# Changing a nanobody against an Oryzias C-type lectin domain-containing protein

Target, a C-type lectin domain-containing protein from Oryzias (possibly one domain of it): ASLTMKFCQTCPKDWIQFQESCYFFYNLGSPWKTWDESRQLCQSMKSDLTFTKNTIKYYHDNNQGYWIGLQKVNNIWTWVDGSPDTLGYWKNPGSSEDFAYIIQNAPLNQSWIQFRNSFQNRFICEIKALMF

Starting nanobody, numbered sequentially along the chain: QVQLVESGGGSVQAGGSLRLSCAASGSTIRNLFVAWFRQAPGKGREGVAVILGTPRYADAVKGRFTISQDNAKNTLYLQMNSLKPEDTAMYYCAATNALIIPGPFMRPEDYDYWGQGTQVTVSS

Predicted complex (target, then binder):
């Protein structure tokens, strides 16, 4: 079908299909990346940092988690697709930092951390499928 | 509410085959990660197989078991060939709607929904 024929039923090699998207997890032990570097890497793979609002689960035993596609633009938390965030799942709501990463082992509504771009972290890329 | 119902268990002689089914309802299976676990008498639940991008298997079953998923029937399958007495266990399917990052093993605590299980008994 025309508009629905391009979807992530067959994700790229090493990407994980989940719901209506394909996900790439940058899980290397090093080098970790800043938020900007993470976004640039996702974009080089014709994707962007993830829009996921789900909980995540991972094996790593550290507290750093994964960069997601949420940043503060003109003092408004904004997803990389340009839409404003309406959820605010902050563990640290009083922070003055401008970028977000997600962690496990917290309630969903406290699973995001506000932090600085220069912090090096793992990251998640996402390709959204176009649906009707 | 996601519900999972296993079927296809039974008794078989060593070397035989069984095919397990896990029928899901309350959500489409493509919106979940669904995995097979098993529990032998006196032991904890251990991961058997899951599809995370590609099929992944416990070492003990590699080459003998094949996991597959039929989205149209909302069902997960486990084809078990060359069965051994040590495969005797209660087999469970389990599911989550969390985004699971692949790792070296399957953890029962990552799954929120569990079936009641189907018994597999392999005699020598």
């Amino acid at each position: 079908a025309s508009l629905t024929m391009k979807f992530c039923q067959t994700c790229p090699k090493d990407w994980i299909q989940f719901q209506e998207s394909c996900y790439f997890f940058y899980n290397l032990g090093s080098p970790w990346k800043t938020w900007d570097e993470s976004r640039q890497l996702c974009q080089s793979m014709k994707s962007d940092l993830t829009f996921t609002k789900n909980t995540i689960k991972y094996y790593h035993d550290n507290n750093q988690g994964y960069w997601i596609g949420l940043q503060k633009v003109n003092n408004i938390w904004t997803w990389v697709d340009g839409s404003p965030d309406t959820l605010g799942y902050w563990k640290n709501p009083g922070s003055s930092e401008d970028f977000a990463y997600i962690i496990q082992n917290a309630p969903l509504n406290q699973s995001w951390i506000q932090f600085r771009n220069s912090f090096q972290n793992r990251f998640i890329c996402e390709i959204k499928a176009l649906m009707f | 509410q996601v519900q999972l119902v296993e079927s296809g268990g039974g008794s078989v002689q060593a070397g035989g085959s069984l095919r397990l089914s896990c029928a899901a309802s309350g959500s489409t299976i493509r919106n979940l990660f669904v995995a097979w676990f098993r529990q032998a008498p006196g032991k904890g639940r251990e991961g058997v197989a899951v599809i995370l991008g590609t099929p992944r298997y416990a070492d003990a079953v590699k080459g003998r078991f094949t996991i597959s998923q039929d989205n149209a029937k909302n069902t997960l399958y486990l084809q078990m060939n060359s069965l051994k007495p040590e495969d005797t266990a209660m087999y469970y399917c389990a599911a989550t709607n969390a985004l699971i990052i692949p790792g070296p093993f399957m953890r029962p605590e990552d799954y929120d929904y569990w079936g009641q299980g189907t018994q597999v008994t392999v005699s020598s």

Every structure and outcome here is a model's prediction, not a laboratory measurement.

## Leucine 52 to phenylalanine, isoleucine 101 to glutamate, arginine 107 to glutamine

Problem: What follows when the binder's CDR2 gains a ring and its CDR3 becomes more negative?

Solution: Predicted affinity is far lower, and no reliable pose emerges. In the starting design, binder Ile101 packs against target Phe25, Ile56, Tyr58 and Tyr66, where burying a charge is probably costly. Binder Arg107 hydrogen-bonds to the backbone of target Tyr58, so replacing it may also hurt. The starting design remains the running best.

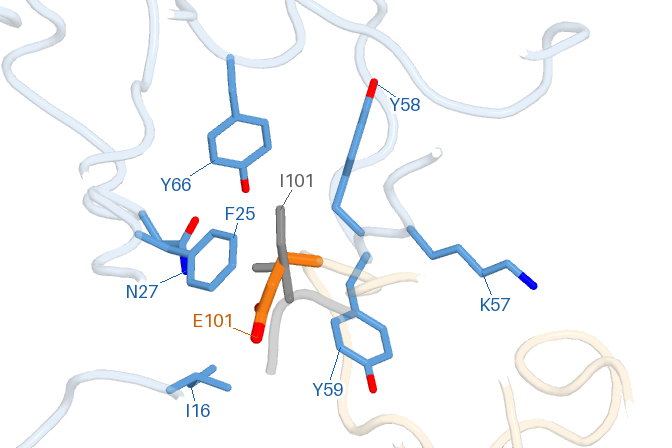
Isoleucine 101 to glutamate, overlaid on the earlier pose near target Phe25, Tyr58 and Tyr66, with the old side chain gray, the new one orange and target residues blue. The close-ups each come from a single predicted structure, whose polar contacts are dashed; the text counts only contacts that most of the models share.

## Glycine 53 to serine, isoleucine 101 to tryptophan

Problem: How does the binder fare with more bulk in both CDR2 and CDR3?

Solution: Computed binding drops sharply, leaving the pose uncertain. Binder Gly53 only grazes target Trp15 and Ile16, whereas Ile101 is surrounded by target side chains. Tryptophan may be too large there, though serine's share is unknown. Neither change is kept.

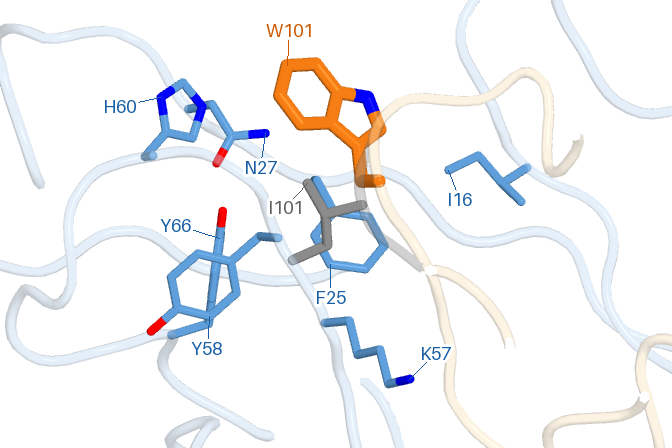
Isoleucine 101 to tryptophan, with target Phe25, Tyr58 and Tyr66.

## Arginine 30 to serine, proline 104 to glycine

Problem: What comes of trimming one side chain in CDR1 and removing another in CDR3?

Solution: The mutant scores far below the running best and has no dependable pose. Binder Arg30 merely brushes target Gln19, but Pro104 rests against target Tyr59. Glycine plausibly gives up that packing and loosens the loop. Both changes are dropped.

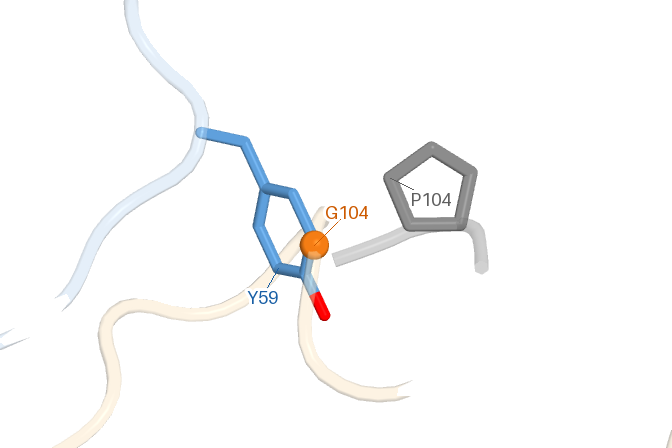
Proline 104 to glycine, overlaid on the earlier pose beside target Tyr59.

## Isoleucine 100 to tyrosine, isoleucine 101 to tryptophan

Problem: What is the effect of two adjacent aromatic residues in CDR3?

Solution: The predicted effect is strongly negative, with no settled pose. Binder Ile100 lies at the fringe of target Ile16, Phe25 and Lys57. Tyrosine could add crowding there, but the tryptophan shared with an earlier mutant is also suspect. The running best stands.

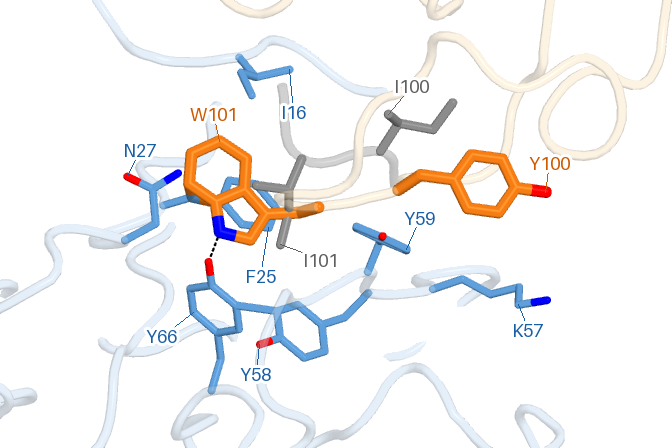
Isoleucine 100 to tyrosine and isoleucine 101 to tryptophan, with target Ile16, Phe25 and Tyr58.

## Asparagine 31 to histidine, proline 104 to leucine, glutamate 109 to isoleucine

Problem: How do a CDR1 histidine and two branched CDR3 side chains perform together?

Solution: Predicted affinity is lower, and the pose is unreliable. Binder Asn31 sits lightly against target Phe18 and Gln19, and Glu109 against target Lys57. Losing the proline on target Tyr59, or a negative charge near the lysine, could explain the decline. Nothing carries forward.

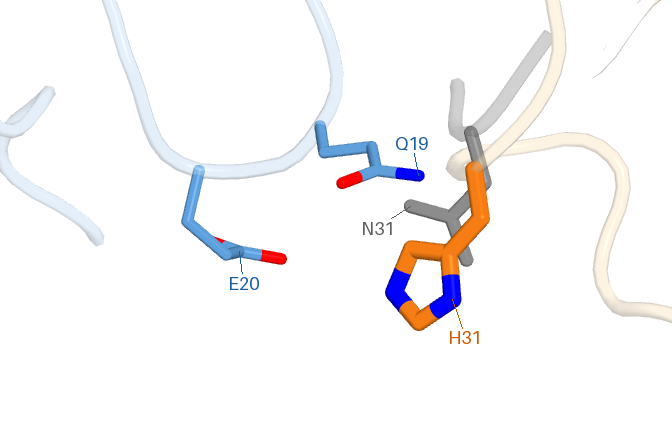
Asparagine 31 to histidine, with target Gln19 and Glu20.

## Asparagine 97 to serine, phenylalanine 105 to serine, arginine 107 to leucine

Problem: What happens when three CDR3 side chains shrink?

Solution: Computed binding goes down steeply, and the model cannot place the binder with confidence. Binder Asn97 has little contact, but Phe105 and Arg107 both pack against target Tyr59. Serine lacks the ring and leucine cannot supply arginine's hydrogen bond, which probably weakens that patch. The mutant is set aside.

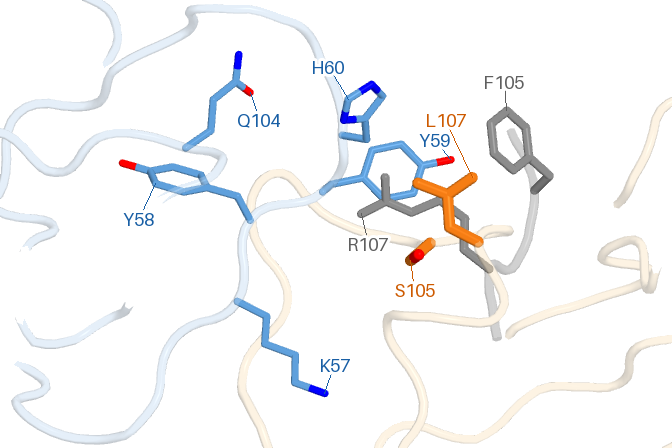
Phenylalanine 105 to serine and arginine 107 to leucine, with target Tyr58 and Tyr59.

## Arginine 30 to glutamine, phenylalanine 33 to valine, isoleucine 101 to asparagine

Problem: What results when CDR1 sheds a charge and a ring while CDR3 gains an amide?

Solution: Predicted affinity is much higher. Binder Asn101 keeps the backbone hydrogen bond to target Lys57 and the packing on Phe25 and Tyr58, trades Ile56 for Tyr59, and hydrogen-bonds to target Asn27 and Tyr66. A small, neutral amide seems to suit this aromatic site by pairing with its polar groups.

Binder Val33 retains target Phe18 but loses Ile16, against which binder Leu52 now packs. Binder Gln30 stays marginal, while the backbone of Asn31 gains a hydrogen bond to target Gln19. No change can take sole credit, and all three enter the running best.

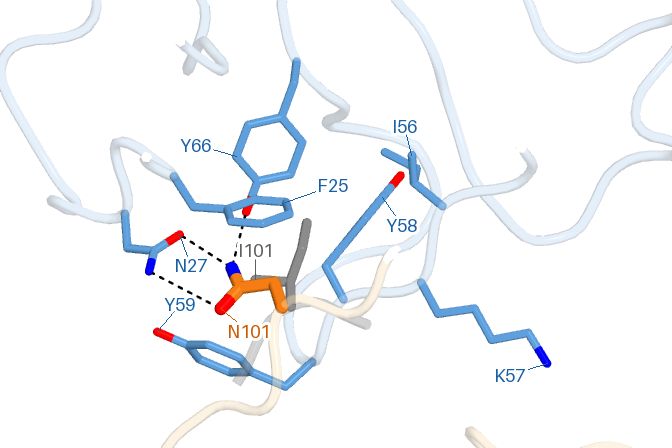
Isoleucine 101 to asparagine, with target Phe25, Asn27, Tyr58 and Tyr66.

## Asparagine 101 to isoleucine, methionine 106 to proline, arginine 107 to aspartate

Problem: How does CDR3 respond to its original isoleucine, an extra proline and a reversed charge?

Solution: The mutant scores well below the running best, with no trustworthy pose. Isoleucine cannot make binder Asn101's side-chain hydrogen bonds, and aspartate cannot donate Arg107's bond to target Tyr58. Binder Met106 has no consistent contact, though proline could distort the loop. All three changes are discarded.

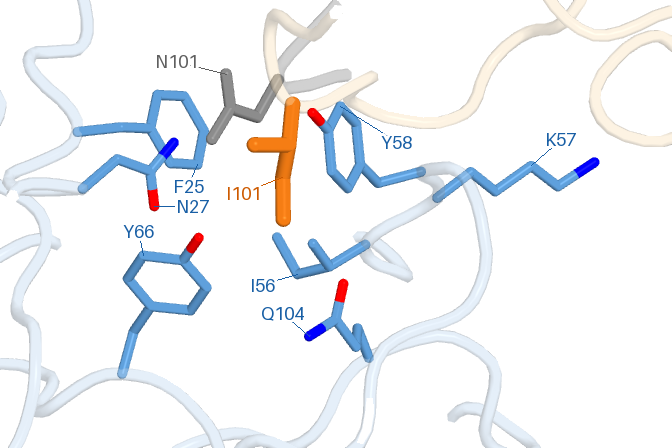
Asparagine 101 to isoleucine, with target Phe25, Asn27 and Tyr66.

## Leucine 52 to glycine, alanine 98 to proline, glycine 103 to isoleucine

Problem: What follows from making CDR2 more flexible and CDR3 less so?

Solution: The predicted effect is heavily negative, and the pose is unresolved. Glycine removes the side chain with which binder Leu52 meets target Ile16. Binder Ala98 lies against target Thr55 and Lys57, and Gly103 skims Tyr59, so restricting either may misalign CDR3. The running best is unchanged.

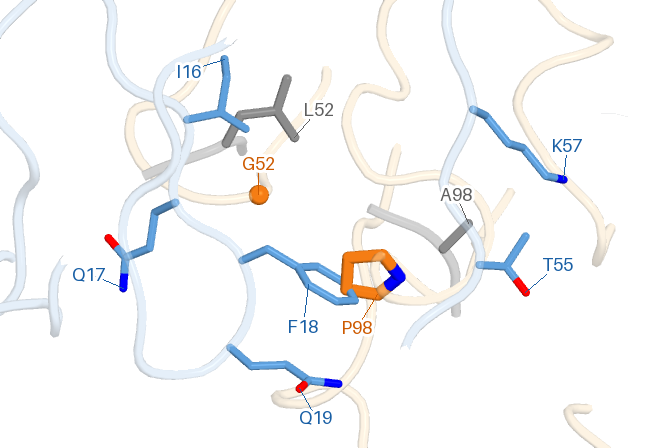
Alanine 98 to proline and leucine 52 to glycine, overlaid on the earlier pose near target Ile16, Thr55 and Lys57.

## Glycine 53 to tyrosine, arginine 56 to alanine, glycine 103 to proline

Problem: What is the effect of replacing two loop glycines and shortening a CDR2 arginine?

Solution: Computed binding falls a long way, without a convincing pose. All three binder residues are peripheral: Gly53 near target Gln17, Arg56 near Trp15 and Ile16, and Gly103 near Tyr59. Such faint contacts do not explain the result, although the loops may need their glycines. No change is retained.

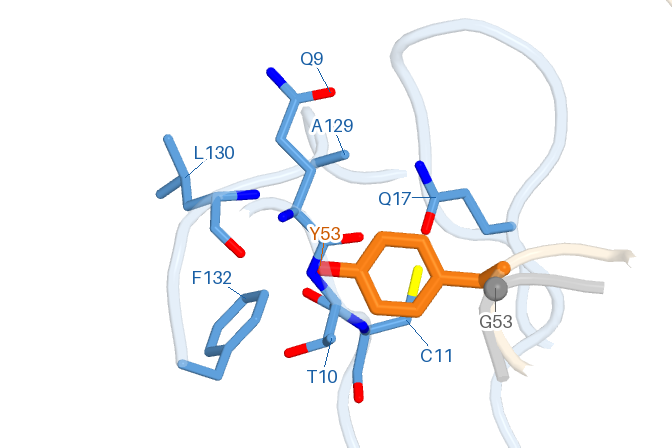
Glycine 53 to tyrosine, overlaid on the earlier pose near target Cys11, Gln17 and Leu130.

## Leucine 52 to valine, isoleucine 100 to valine, proline 104 to histidine

Problem: How does the binder fare with two shorter hydrophobic side chains and a CDR3 histidine?

Solution: Predicted affinity is much lower. Yet binder Val52 still packs against target Ile16, His104 against target Tyr59, and Val100 stays peripheral. Only the backbone hydrogen bond from binder Asn31 to target Gln19 disappears, so the contacts explain little of the drop. The running best stays.

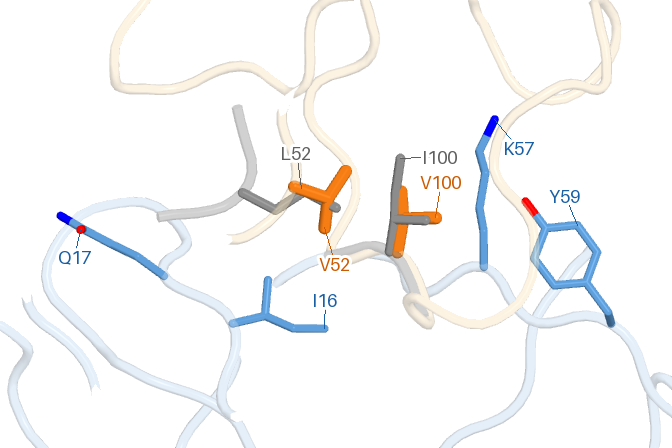
Isoleucine 100 to valine and leucine 52 to valine, with target Ile16, Gln17 and Lys57.

## Asparagine 31 to histidine, leucine 99 to isoleucine

Problem: What happens when a CDR1 histidine accompanies a shifted side-chain branch in CDR3?

Solution: Computed binding goes up. Binder Ile99 keeps leucine's packing against target Phe18, Tyr23, Phe25 and Ile56, along with its backbone bonds to Thr55 and Lys57, and also reaches Thr52 and Asn54. Binder Asn97 gains a backbone hydrogen bond to target Asn54, while His31 preserves the one to Gln19. Isoleucine may fill this hydrophobic pocket better, though its effect is not isolated. Both changes join the running best.

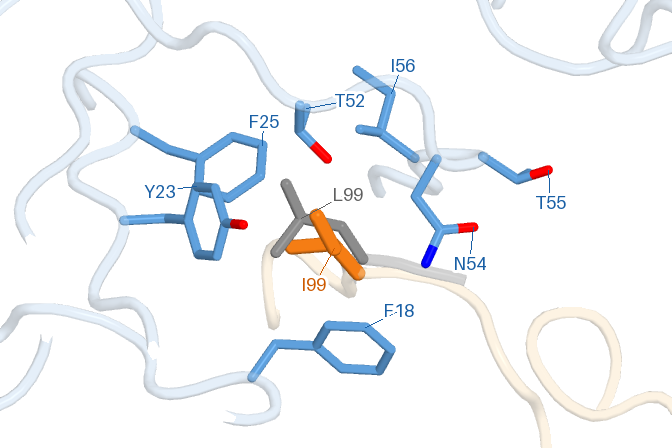
Leucine 99 to isoleucine, with target Phe18, Tyr23, Phe25, Thr52 and Asn54.

## Arginine 56 to serine, aspartate 112 to glutamine

Problem: What comes of removing a positive charge from CDR2 and a negative one from CDR3?

Solution: The mutant scores far below the running best, and its pose shifts. Neither new residue holds a consistent contact. Binder Asp112's salt bridge with target Lys57 vanishes, as does binder Asp110's backbone bond to that lysine. Since binder Arg56 makes only glancing contact, the lost salt bridge is the likelier cause. Neither change survives.

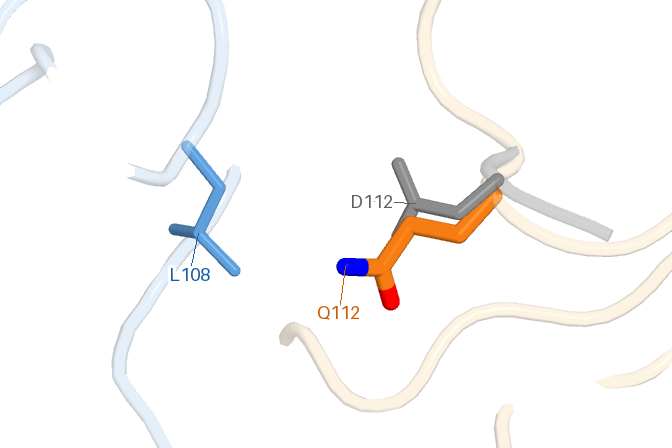
Aspartate 112 to glutamine, with the old binder overlaid on the new pose and target Leu108 drawn.

## Arginine 56 to histidine, isoleucine 100 to valine

Problem: What results from a CDR2 histidine paired with a shorter CDR3 side chain?

Solution: Predicted affinity is about the same. Binder His56 has no regular contact, Val100 no longer brushes target Phe25, and Pro102 stops packing against target Ile16. These contacts appear dispensable, which suggests that other changes drove the earlier losses involving Arg56 or Val100. The running best is kept.

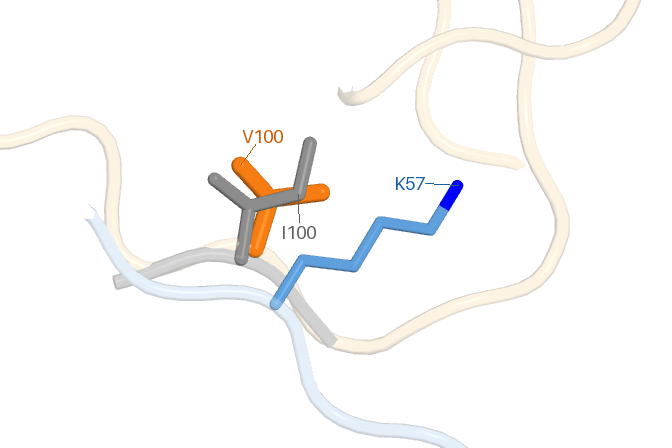
Isoleucine 100 to valine, with target Lys57.

## Isoleucine 99 to leucine, isoleucine 100 to serine, aspartate 112 to glutamate

Problem: How does CDR3 perform with its original leucine, a serine beside it and a longer acid?

Solution: The predicted effect is sharply negative, with no secure pose. Leucine may surrender binder Ile99's extra packing, but earlier designs keep their pose with it. Serine's polarity at position 100, or glutamate's longer reach toward target Lys57, may matter more. These changes are left behind.

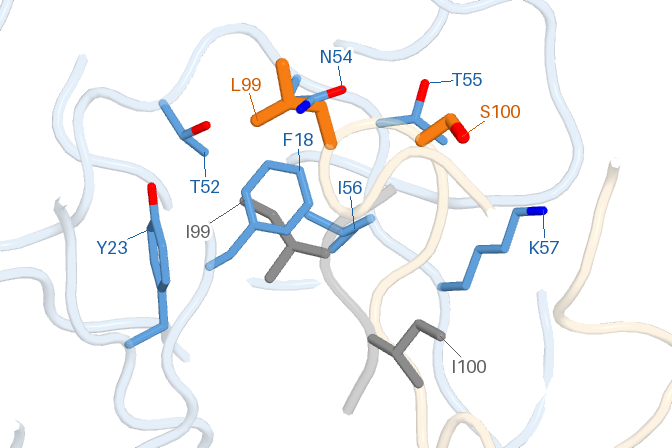
Isoleucine 99 to leucine and isoleucine 100 to serine, overlaid on the earlier pose near target Phe18, Tyr23 and Lys57.

## What this target wants from a binder

The overall best design carries Gln30, His31, Val33, Ile99 and Asn101. It scores far above the start, and its interface is predicted with confidence.

Final sequence: QVQLVESGGGSVQAGGSLRLSCAASGSTIQHLVVAWFRQAPGKGREGVAVILGTPRYADAVKGRFTISQDNAKNTLYLQMNSLKPEDTAMYYCAATNAIINPGPFMRPEDYDYWGQGTQVTVSS

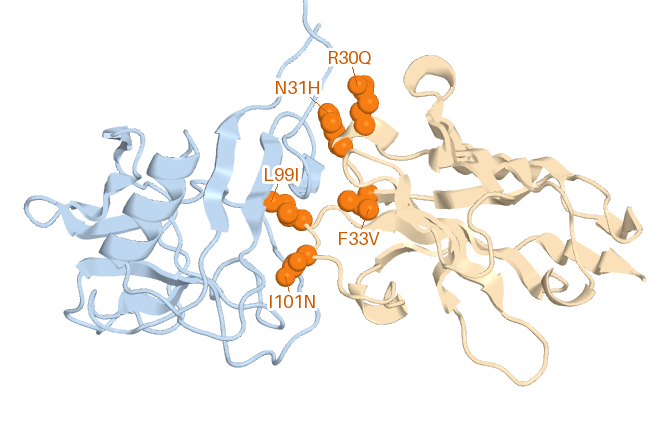
The final complex, with the target pale blue, the binder pale orange and side chains that differ from the start as orange spheres.

The predictions favor an interface carried by CDR3, whose backbone at positions 99 and 101 pairs with target Thr55 and Lys57. Binder position 99 suits a branched hydrophobic side chain against target Phe18, Tyr23, Phe25 and Ile56. Position 101 suits a small, neutral amide that can hydrogen-bond to target Tyr66. Binder Pro104 and Arg107 cover target Tyr59, and Asp112 meets the charge of target Lys57. Outside CDR3, binder Val33 and Leu52 supply hydrophobic contact with target Phe18 and Ile16, and the backbone of His31 bonds to target Gln19.

The predictions disfavor mutants with bulk or negative charge at binder position 101, and those replacing Gly53, Gly103, Pro104, Arg107 or Asp112. Because every mutant combines changes, these preferences remain inferences.